The target is an acylphosphatase from Negativicutes, a small enzyme of a family that hydrolyzes acyl phosphates. The site centers on a helix carrying R21, M22, F23, Q25 and Q26. Around it lie a loop made of G17, V18 and G19, another with N67, Y68 and F69, and, near the end of the chain, I91 and Y93.

Target sequence: MADLVRYFGTATGRVQGVGFRMFVQQNALELGITGWVKNMDDGTVTMEVQGTQEAIDRLEEVIRQGNYFIKVQSFGLEVRDVIAMERRFDIRY

The starting design is a 63-residue helical minibinder: DLEELRRMFEEMMRRYEGNREDLLDAFGAFADVVEREGNRRGREREYYRFFDELQEELKRRLR

The two are predicted to dock like this:
Amino acid sequence: MADLVRYFGTATGRVQGVGFRMFVQQNALELGITGWVKNMDDGTVTMEVQGTQEAIDRLEEVIRQGNYFIKVQSFGLEVRDVIAMERRFDIRY
Amino acid sequence: DLEELRRMFEEMMRRYEGNREDLLDAFGAFADVVEREGNRRGREREYYRFFDELQEELKRRLR
């Protein structure tokens, strides 16, 4: 049984209005990560991500790399308790 | 749907021709529309691929 870990994440920079939530969701799904991602009123994007440590490390690498439109200035993760039976990665509003 | 979203993109490109800053702002709002439609329809992967292709087209037009 793979050990699951969960983190709360916060991204700053050019991360709203650039397709970032879709970018995070699609990469999370490819990596088998469950959780959610949300735009915040202060211009940041927050998320919770649950999966293996290896998968989450790869998601963090992808997020920090961004793309032509997505420019992450900072990204921080804080440990959270694992949630049982989470199967989706949703964009929240 | 994707056909309507494509028409919106094409109109945006025409409307803001020569106005780089305004175009990028409009495209940000467009991104939010694509995201909401994909999520609402449960077709997130398909809508992201659509969006990603339009981002590439926009990137080429801004060169």
């Amino acid at each position: 049984m793979a050990d699951l870990v969960r983190y709360f994440g916060t991204a700053t920079g050019r991360v709203q209005g650039v397709g970032f939530r879709m970018f995070v969701q699609q990469n999370a799904l490819e990596l088998g990560i469950t959780g959610w991602v949300k735009n915040m009123d202060d211009g940041t994007v927050t998320m919770e991500v649950q999966g293996t440590q290896e998968a989450i490390d790869r998601l963090e690498e992808v997020i920090r790399q961004g793309n032509y439109f997505i420019k992450v200035q900072s990204f921080g993760l804080e440990v959270r308790d694992v949630i049982a039976m989470e199967r989706r990665f949703d964009i929240r509003y | 749907d994707l056909e309507e979203l494509r028409r919106m993109f094409e109109e945006m490109m025409r409307r803001y021709e020569g106005n780089r800053e305004d175009l990028l702002d409009a495209f940000g709002a467009f991104a939010d529309v694509v995201e909401r439609e994909g999520n609402r329809r449960g077709r997130e992967r398909e809508y992201y691929r659509f969006f990603d292709e339009l981002q590439e087209e926009l990137k080429r037009r801004l060169r």

The structures and outcomes here are all computed rather than measured, so experiments could tell a different story.

From the binder's second helix, D32 and E35 form salt bridges with the target's R21, while E35 and R36 lie against its Y93. The third helix runs across the site, setting E44 by the target's Q25, Y48 and F51 around M22, and Q55, L58 and K59 against F69. Each design is made from the best one so far, called the reference, and compared with it.

The first design combines D32N and E44R, and its affinity is estimated to be far lower than that of the reference. It cannot be placed on the target with any confidence. D32N removes a charge that paired with the target's R21, and E44R reverses the charge beside the target's Q25. Both make the binder more positive, which may suit an arginine-bearing site poorly, but either could be responsible.

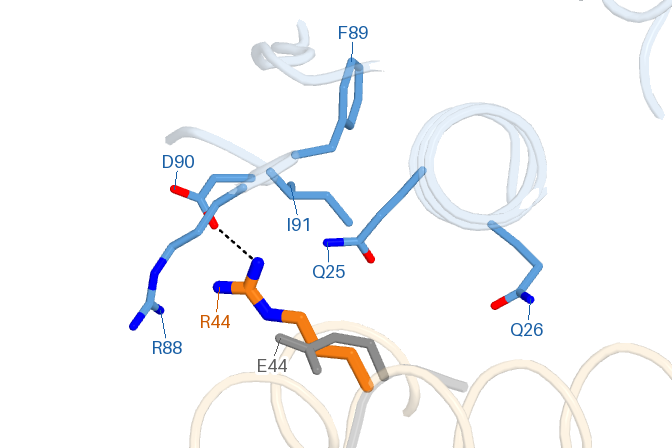
E44R near the target's Q25, Q26 and R88 to I91, with the old side chain gray, the new one orange and target residues blue. Only one of the repeated predictions is pictured each time, with dashes for its possible hydrogen bonds; the text counts only contacts that most of the models share.

With Y48R, predicted recognition of the target is much poorer, and again no reliable binding arrangement emerges. The tyrosine rested against the target's M22, F23 and Q26. Arginine probably fails to replace that broad aromatic surface, and it brings a charge to a largely greasy patch.

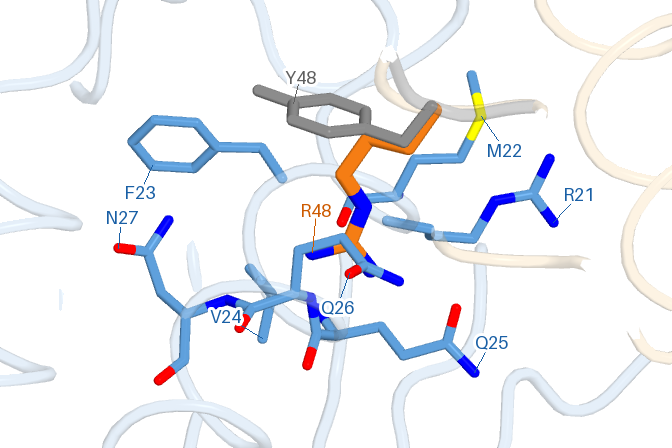
Y48R laid onto the earlier design's pose, beside target residues R21 to N27.

For N39Q, the prediction is an improvement. The asparagine only brushed the target's I91 and Y93. Glutamine, one carbon longer, settles against I91 and hydrogen-bonds to the target's Q25, so the extra reach plausibly accounts for the gain. N39Q joins the reference.

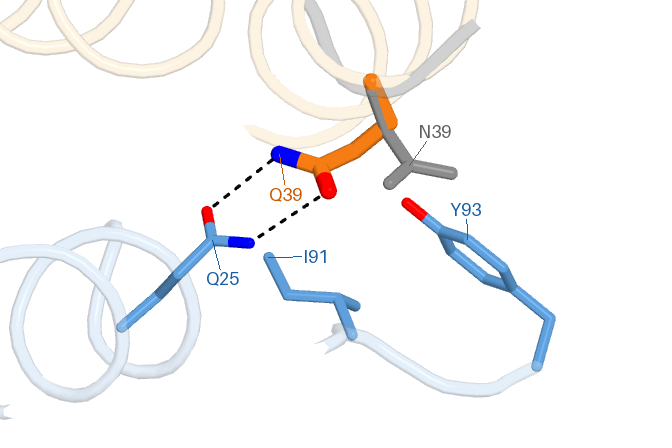
N39Q with the target's Q25, I91 and Y93.

In this model, R63Q appears to leave the binder better at binding the target. The arginine at the binder's tail had no lasting contact, and the glutamine just grazes the target's Y68. So faint a touch explains little, though shedding a positive charge might help. R63Q is kept too.

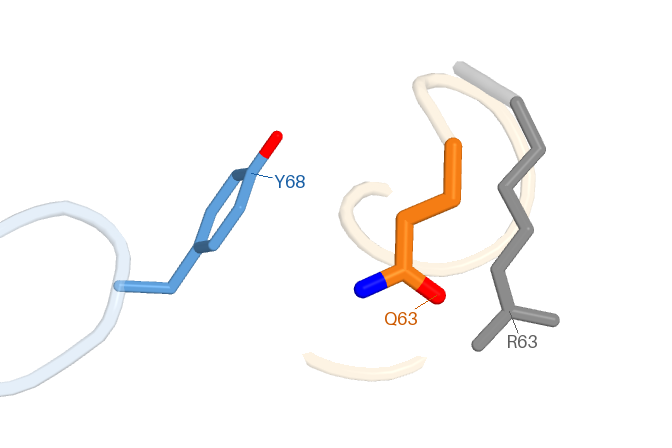
R63Q beside the target's Y68.

Pairing L24M with E44R gives an estimated affinity far below the reference's. Methionine rests on the target's F69, which leucine hardly reached, and arginine adds the target's L29 to the existing contact with Q25. Elsewhere, the binder's Y48 takes over the hydrogen bond to Q25 from Q39 and loses the target's F23, while the binder's E35 stops lying against Y93. The new contacts seem to come at the expense of established ones. E44R has now figured in two large losses, though never alone.

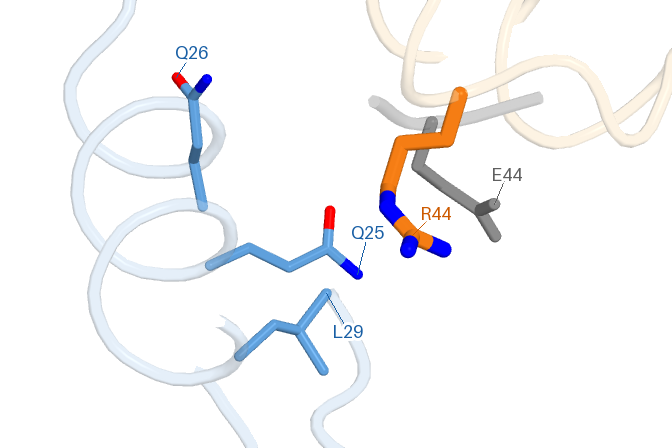
E44R with the target's Q25, Q26 and L29.

In the design with E44A and D52V, predicted recognition improves. Alanine only skims the target's Q25 and Q26, where glutamate leaned on Q25, and position 52 makes no steady contact before or after. The contacts don't account for the gain. A small, helix-friendly residue may simply sit more easily at 44, but the credit can't be divided, and both edits go into the reference.

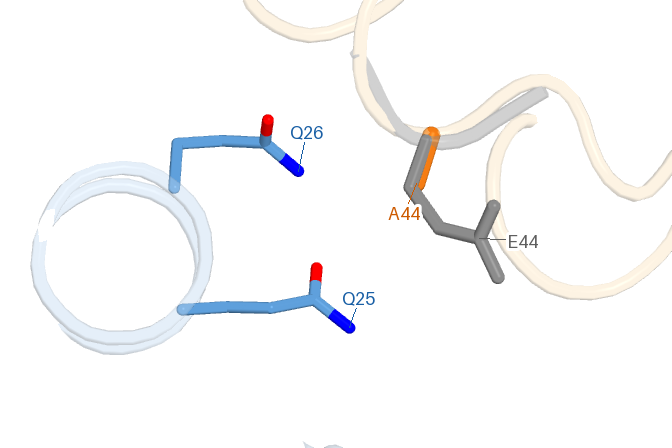
E44A next to the target's Q25 and Q26.

The computed verdict on E35K with R45E is a major setback, with no dependable placement on the target. The binder's R45 was only just in reach of the target's Q26. E35, by contrast, formed a salt bridge with R21, hydrogen-bonded to Y93 and nestled against both, as well as M22 and I91. A lysine facing R21 would turn attraction into repulsion, making E35K the likelier culprit.

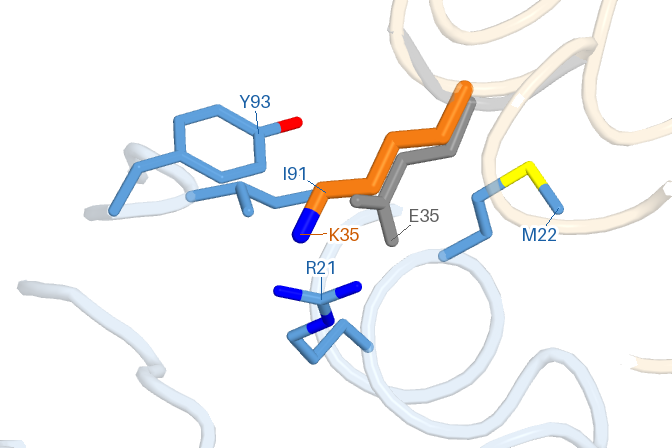
E35K laid onto the earlier design's pose, among the target's R21, M22, I91 and Y93.

Q55F appears to leave the modelled binder much worse at binding. The glutamine lay against the target's F69, and the ring extends that contact to N67 and Y68. The binder's L24 and F27 also meet F69, but its K59 loses that residue and its E35 no longer rests on Y93. A bulky, rigid ring may shift how the binder sits, and a larger contact patch evidently need not be a better one.

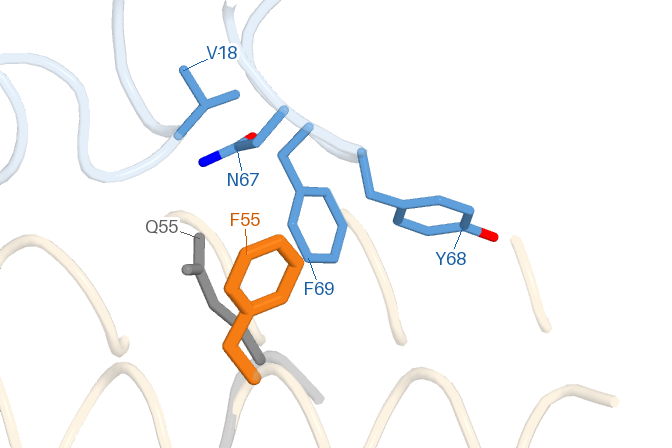
Q55F with the target's V18, N67, Y68 and F69.

The L62M design's affinity is estimated to be close to that of the reference. Methionine lies against the target's Y68, which leucine scarcely touched, but this contact at the edge of the site seems to add little. The reference keeps its leucine.

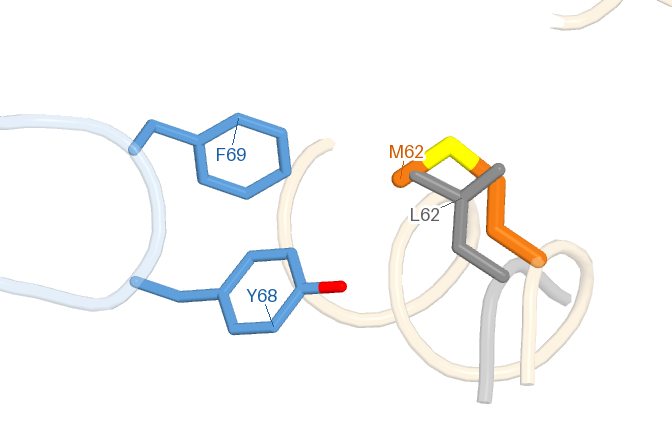
L62M near the target's Y68 and F69.

With R36V, predicted recognition is about equal to the reference's. Both side chains rest on the target's Y93, which suggests that a little hydrocarbon surface is enough here and the charge is dispensable. The edit is not carried forward.

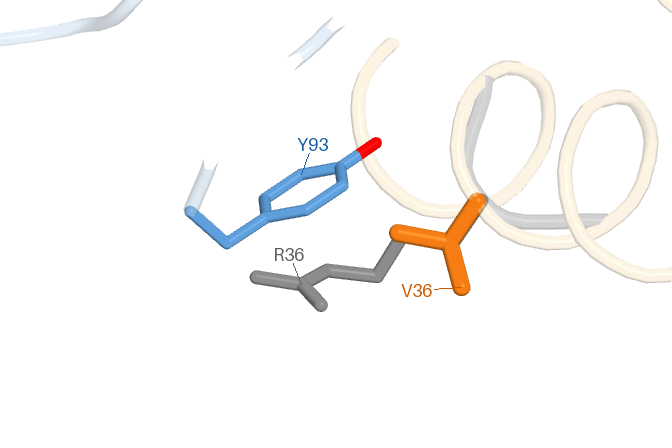
R36V beside the target's Y93.

Taken together, Q39I and Q55M are computed to be a neutral change. Isoleucine gives up the hydrogen bond to the target's Q25, keeps I91 and adds Y93, while methionine reaches N67 as well as F69. The binder's L24 and L62 pick up F69, and its E35 loses its close fit against Y93. Gains and losses may cancel, and flexible methionine may be easier to accommodate at 55 than phenylalanine. Neither edit is kept.

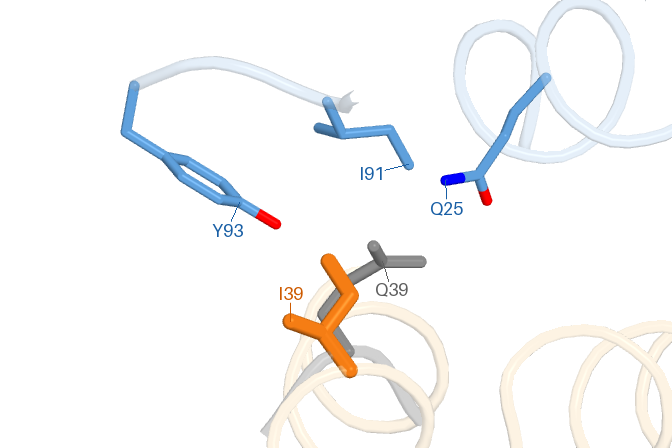
Q39I with the target's Q25, I91 and Y93.

In the model, Y48W with F51L leaves the binder worse at binding. Tryptophan covers the same target residues as tyrosine: M22, F23 and Q26. Leucine, however, only grazes G19 and M22, where phenylalanine fitted closely, and the binder's K59 loses F69. Glycine has no side chain and leaves a flat spot that a ring can cover, so F51L is a plausible cause, although the tryptophan may contribute.

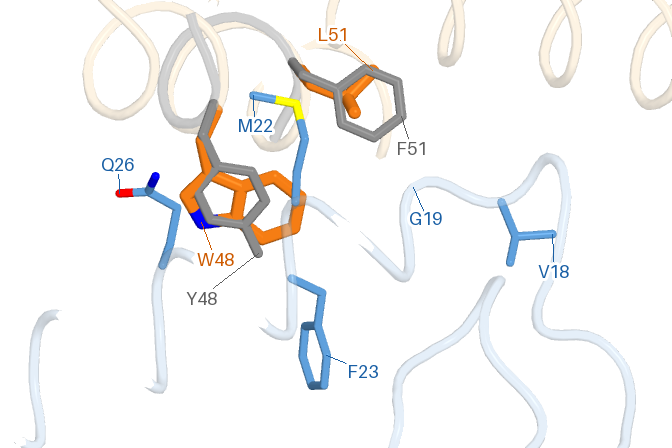
Y48W and F51L with the target's V18, G19, M22, F23 and Q26.

Combining E35D with F51L puts the estimated affinity far below that of the reference. Aspartate keeps the salt bridge to the target's R21 and the hydrogen bond to Y93, but the shorter side chain no longer lies along R21. Leucine again falls short of a snug fit with G19 and M22. Shortening two side chains around M22 may loosen the center of the interface, though their shares of the loss are unknown.

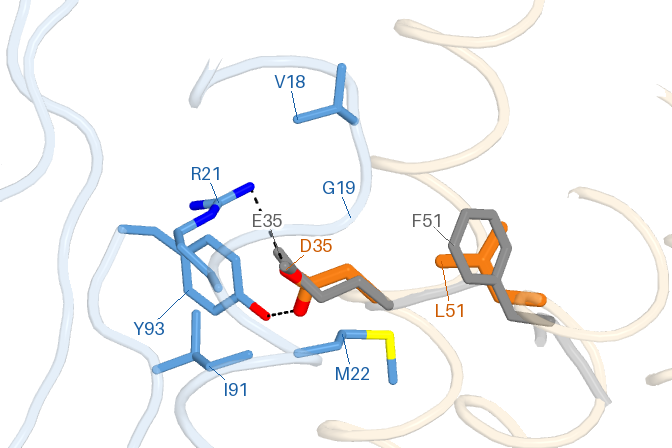
E35D and F51L with the target's V18, G19, R21, M22, I91 and Y93.

With Y48M alone, predicted recognition is much poorer. Methionine still meets the target's M22, F23 and Q26, and the binder's F51 even gains V18, so the list of partners doesn't explain the drop. Since arginine also fared badly here, the likely need is for a flat, rigid ring that neither flexible chain can imitate.

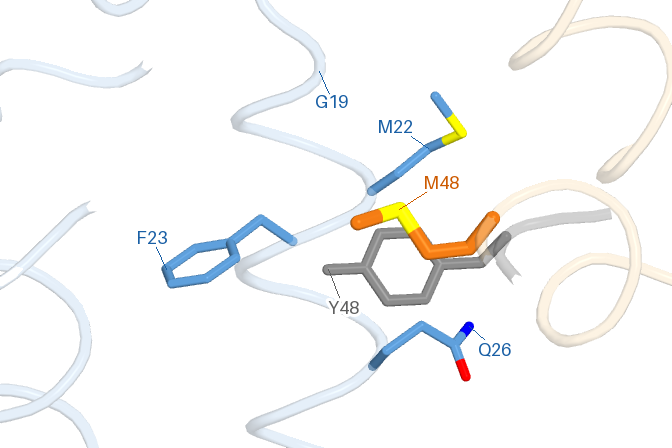
Y48M with the target's G19, M22, F23 and Q26.

For V34M with Q39L, the prediction is a large setback. Position 34 loses its light touch on the target's M22, and leucine at 39 trades the Q25 hydrogen bond for contact with Y93 while keeping I91. Isoleucine made the same trade in a design that held level, so the missing bond is unlikely to be the whole story. Leucine's shape, or methionine disturbing the binder's own packing, could matter.

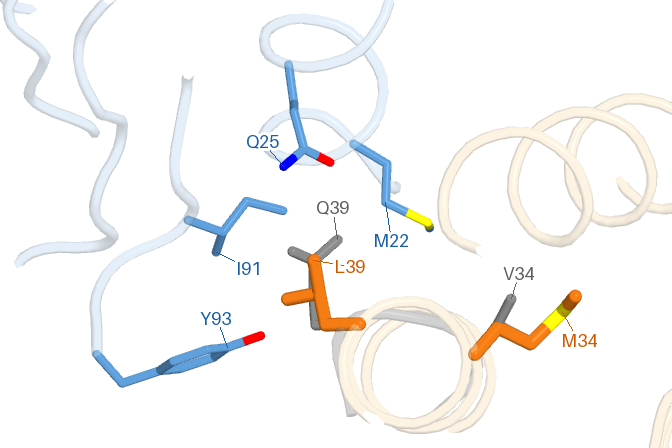
Q39L and V34M with the target's M22, Q25, I91 and Y93.

In this model, K59Q appears to leave the binder no better or worse at binding. Glutamine lies against the target's Y68 and F69 just as lysine did, suggesting that the stem of the side chain counts for more than its charge. The lysine stays.

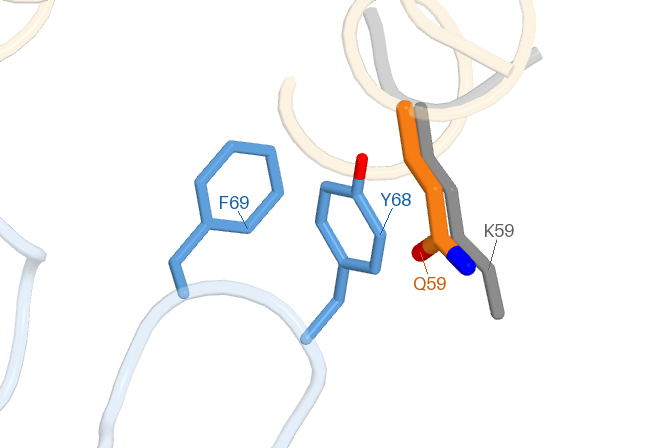
K59Q against the target's Y68 and F69.

The E17P design's affinity is estimated to be about the same as the reference's. This position sits in a binder loop and makes no steady target contact with either residue. Proline seems to be tolerated there, but it is not adopted.

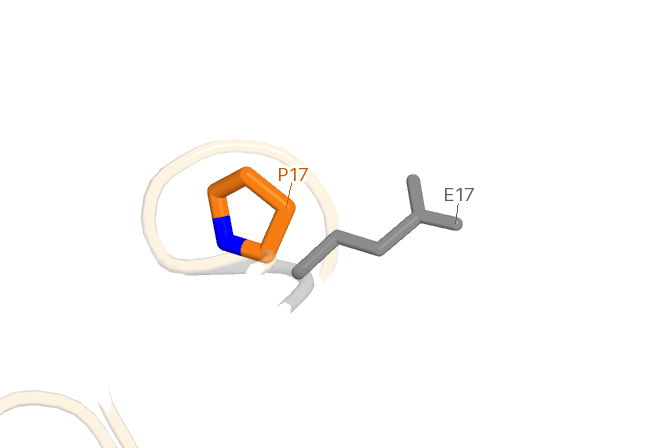
E17P, with no target residue close enough to be drawn.

The best design overall carries N39Q, E44A, D52V and R63Q. It is predicted to bind far better than the starting design, and its interface is modelled with confidence.

Final sequence: DLEELRRMFEEMMRRYEGNREDLLDAFGAFADVVEREGQRRGRAREYYRFFVELQEELKRRLQ

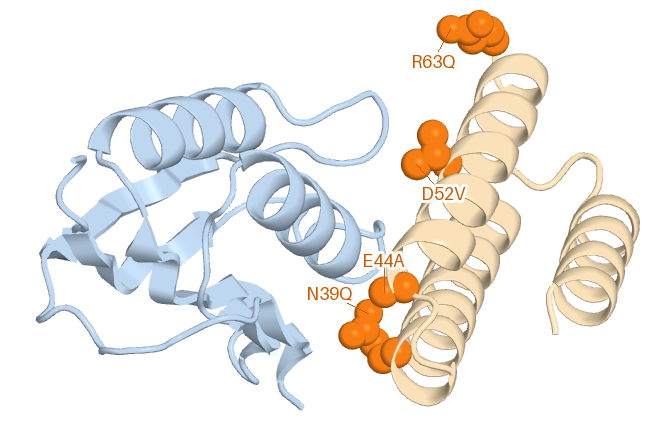
The final complex, with the target pale blue, the binder pale orange and the side chains that differ from the start as orange spheres.

For this target, the predictions favor an acidic patch beside an aromatic one. The binder's D32 and E35 pair with the target's R21, and glutamate at 35 has the length to fit against R21, M22, I91 and Y93 together. Tyrosine at 48 and phenylalanine at 51 cover the surface around the target's M22. The evidence is most direct for Y48, since 32, 35 and 51 were only edited in pairs. Glutamine at 39 improves on asparagine, reaching the target's Q25 and I91.

The edges look more forgiving. The binder's Q55, L58 and K59 meet the target's F69 with nonaromatic side chains, and positions 36, 59 and 62 each accept a substitute with little predicted effect. Glutamine is favored over arginine at 63, as is alanine at 44 together with valine at 52.

The predictions argue against flexible chains at 48 and phenylalanine at 55. Less directly, they also disfavor removing or reversing the charges facing R21, shortening 35 or 51, and placing arginine at 44. Extra contacts around the target's Y68 and F69 are no guarantee of a predicted gain, especially when established ones are lost in exchange.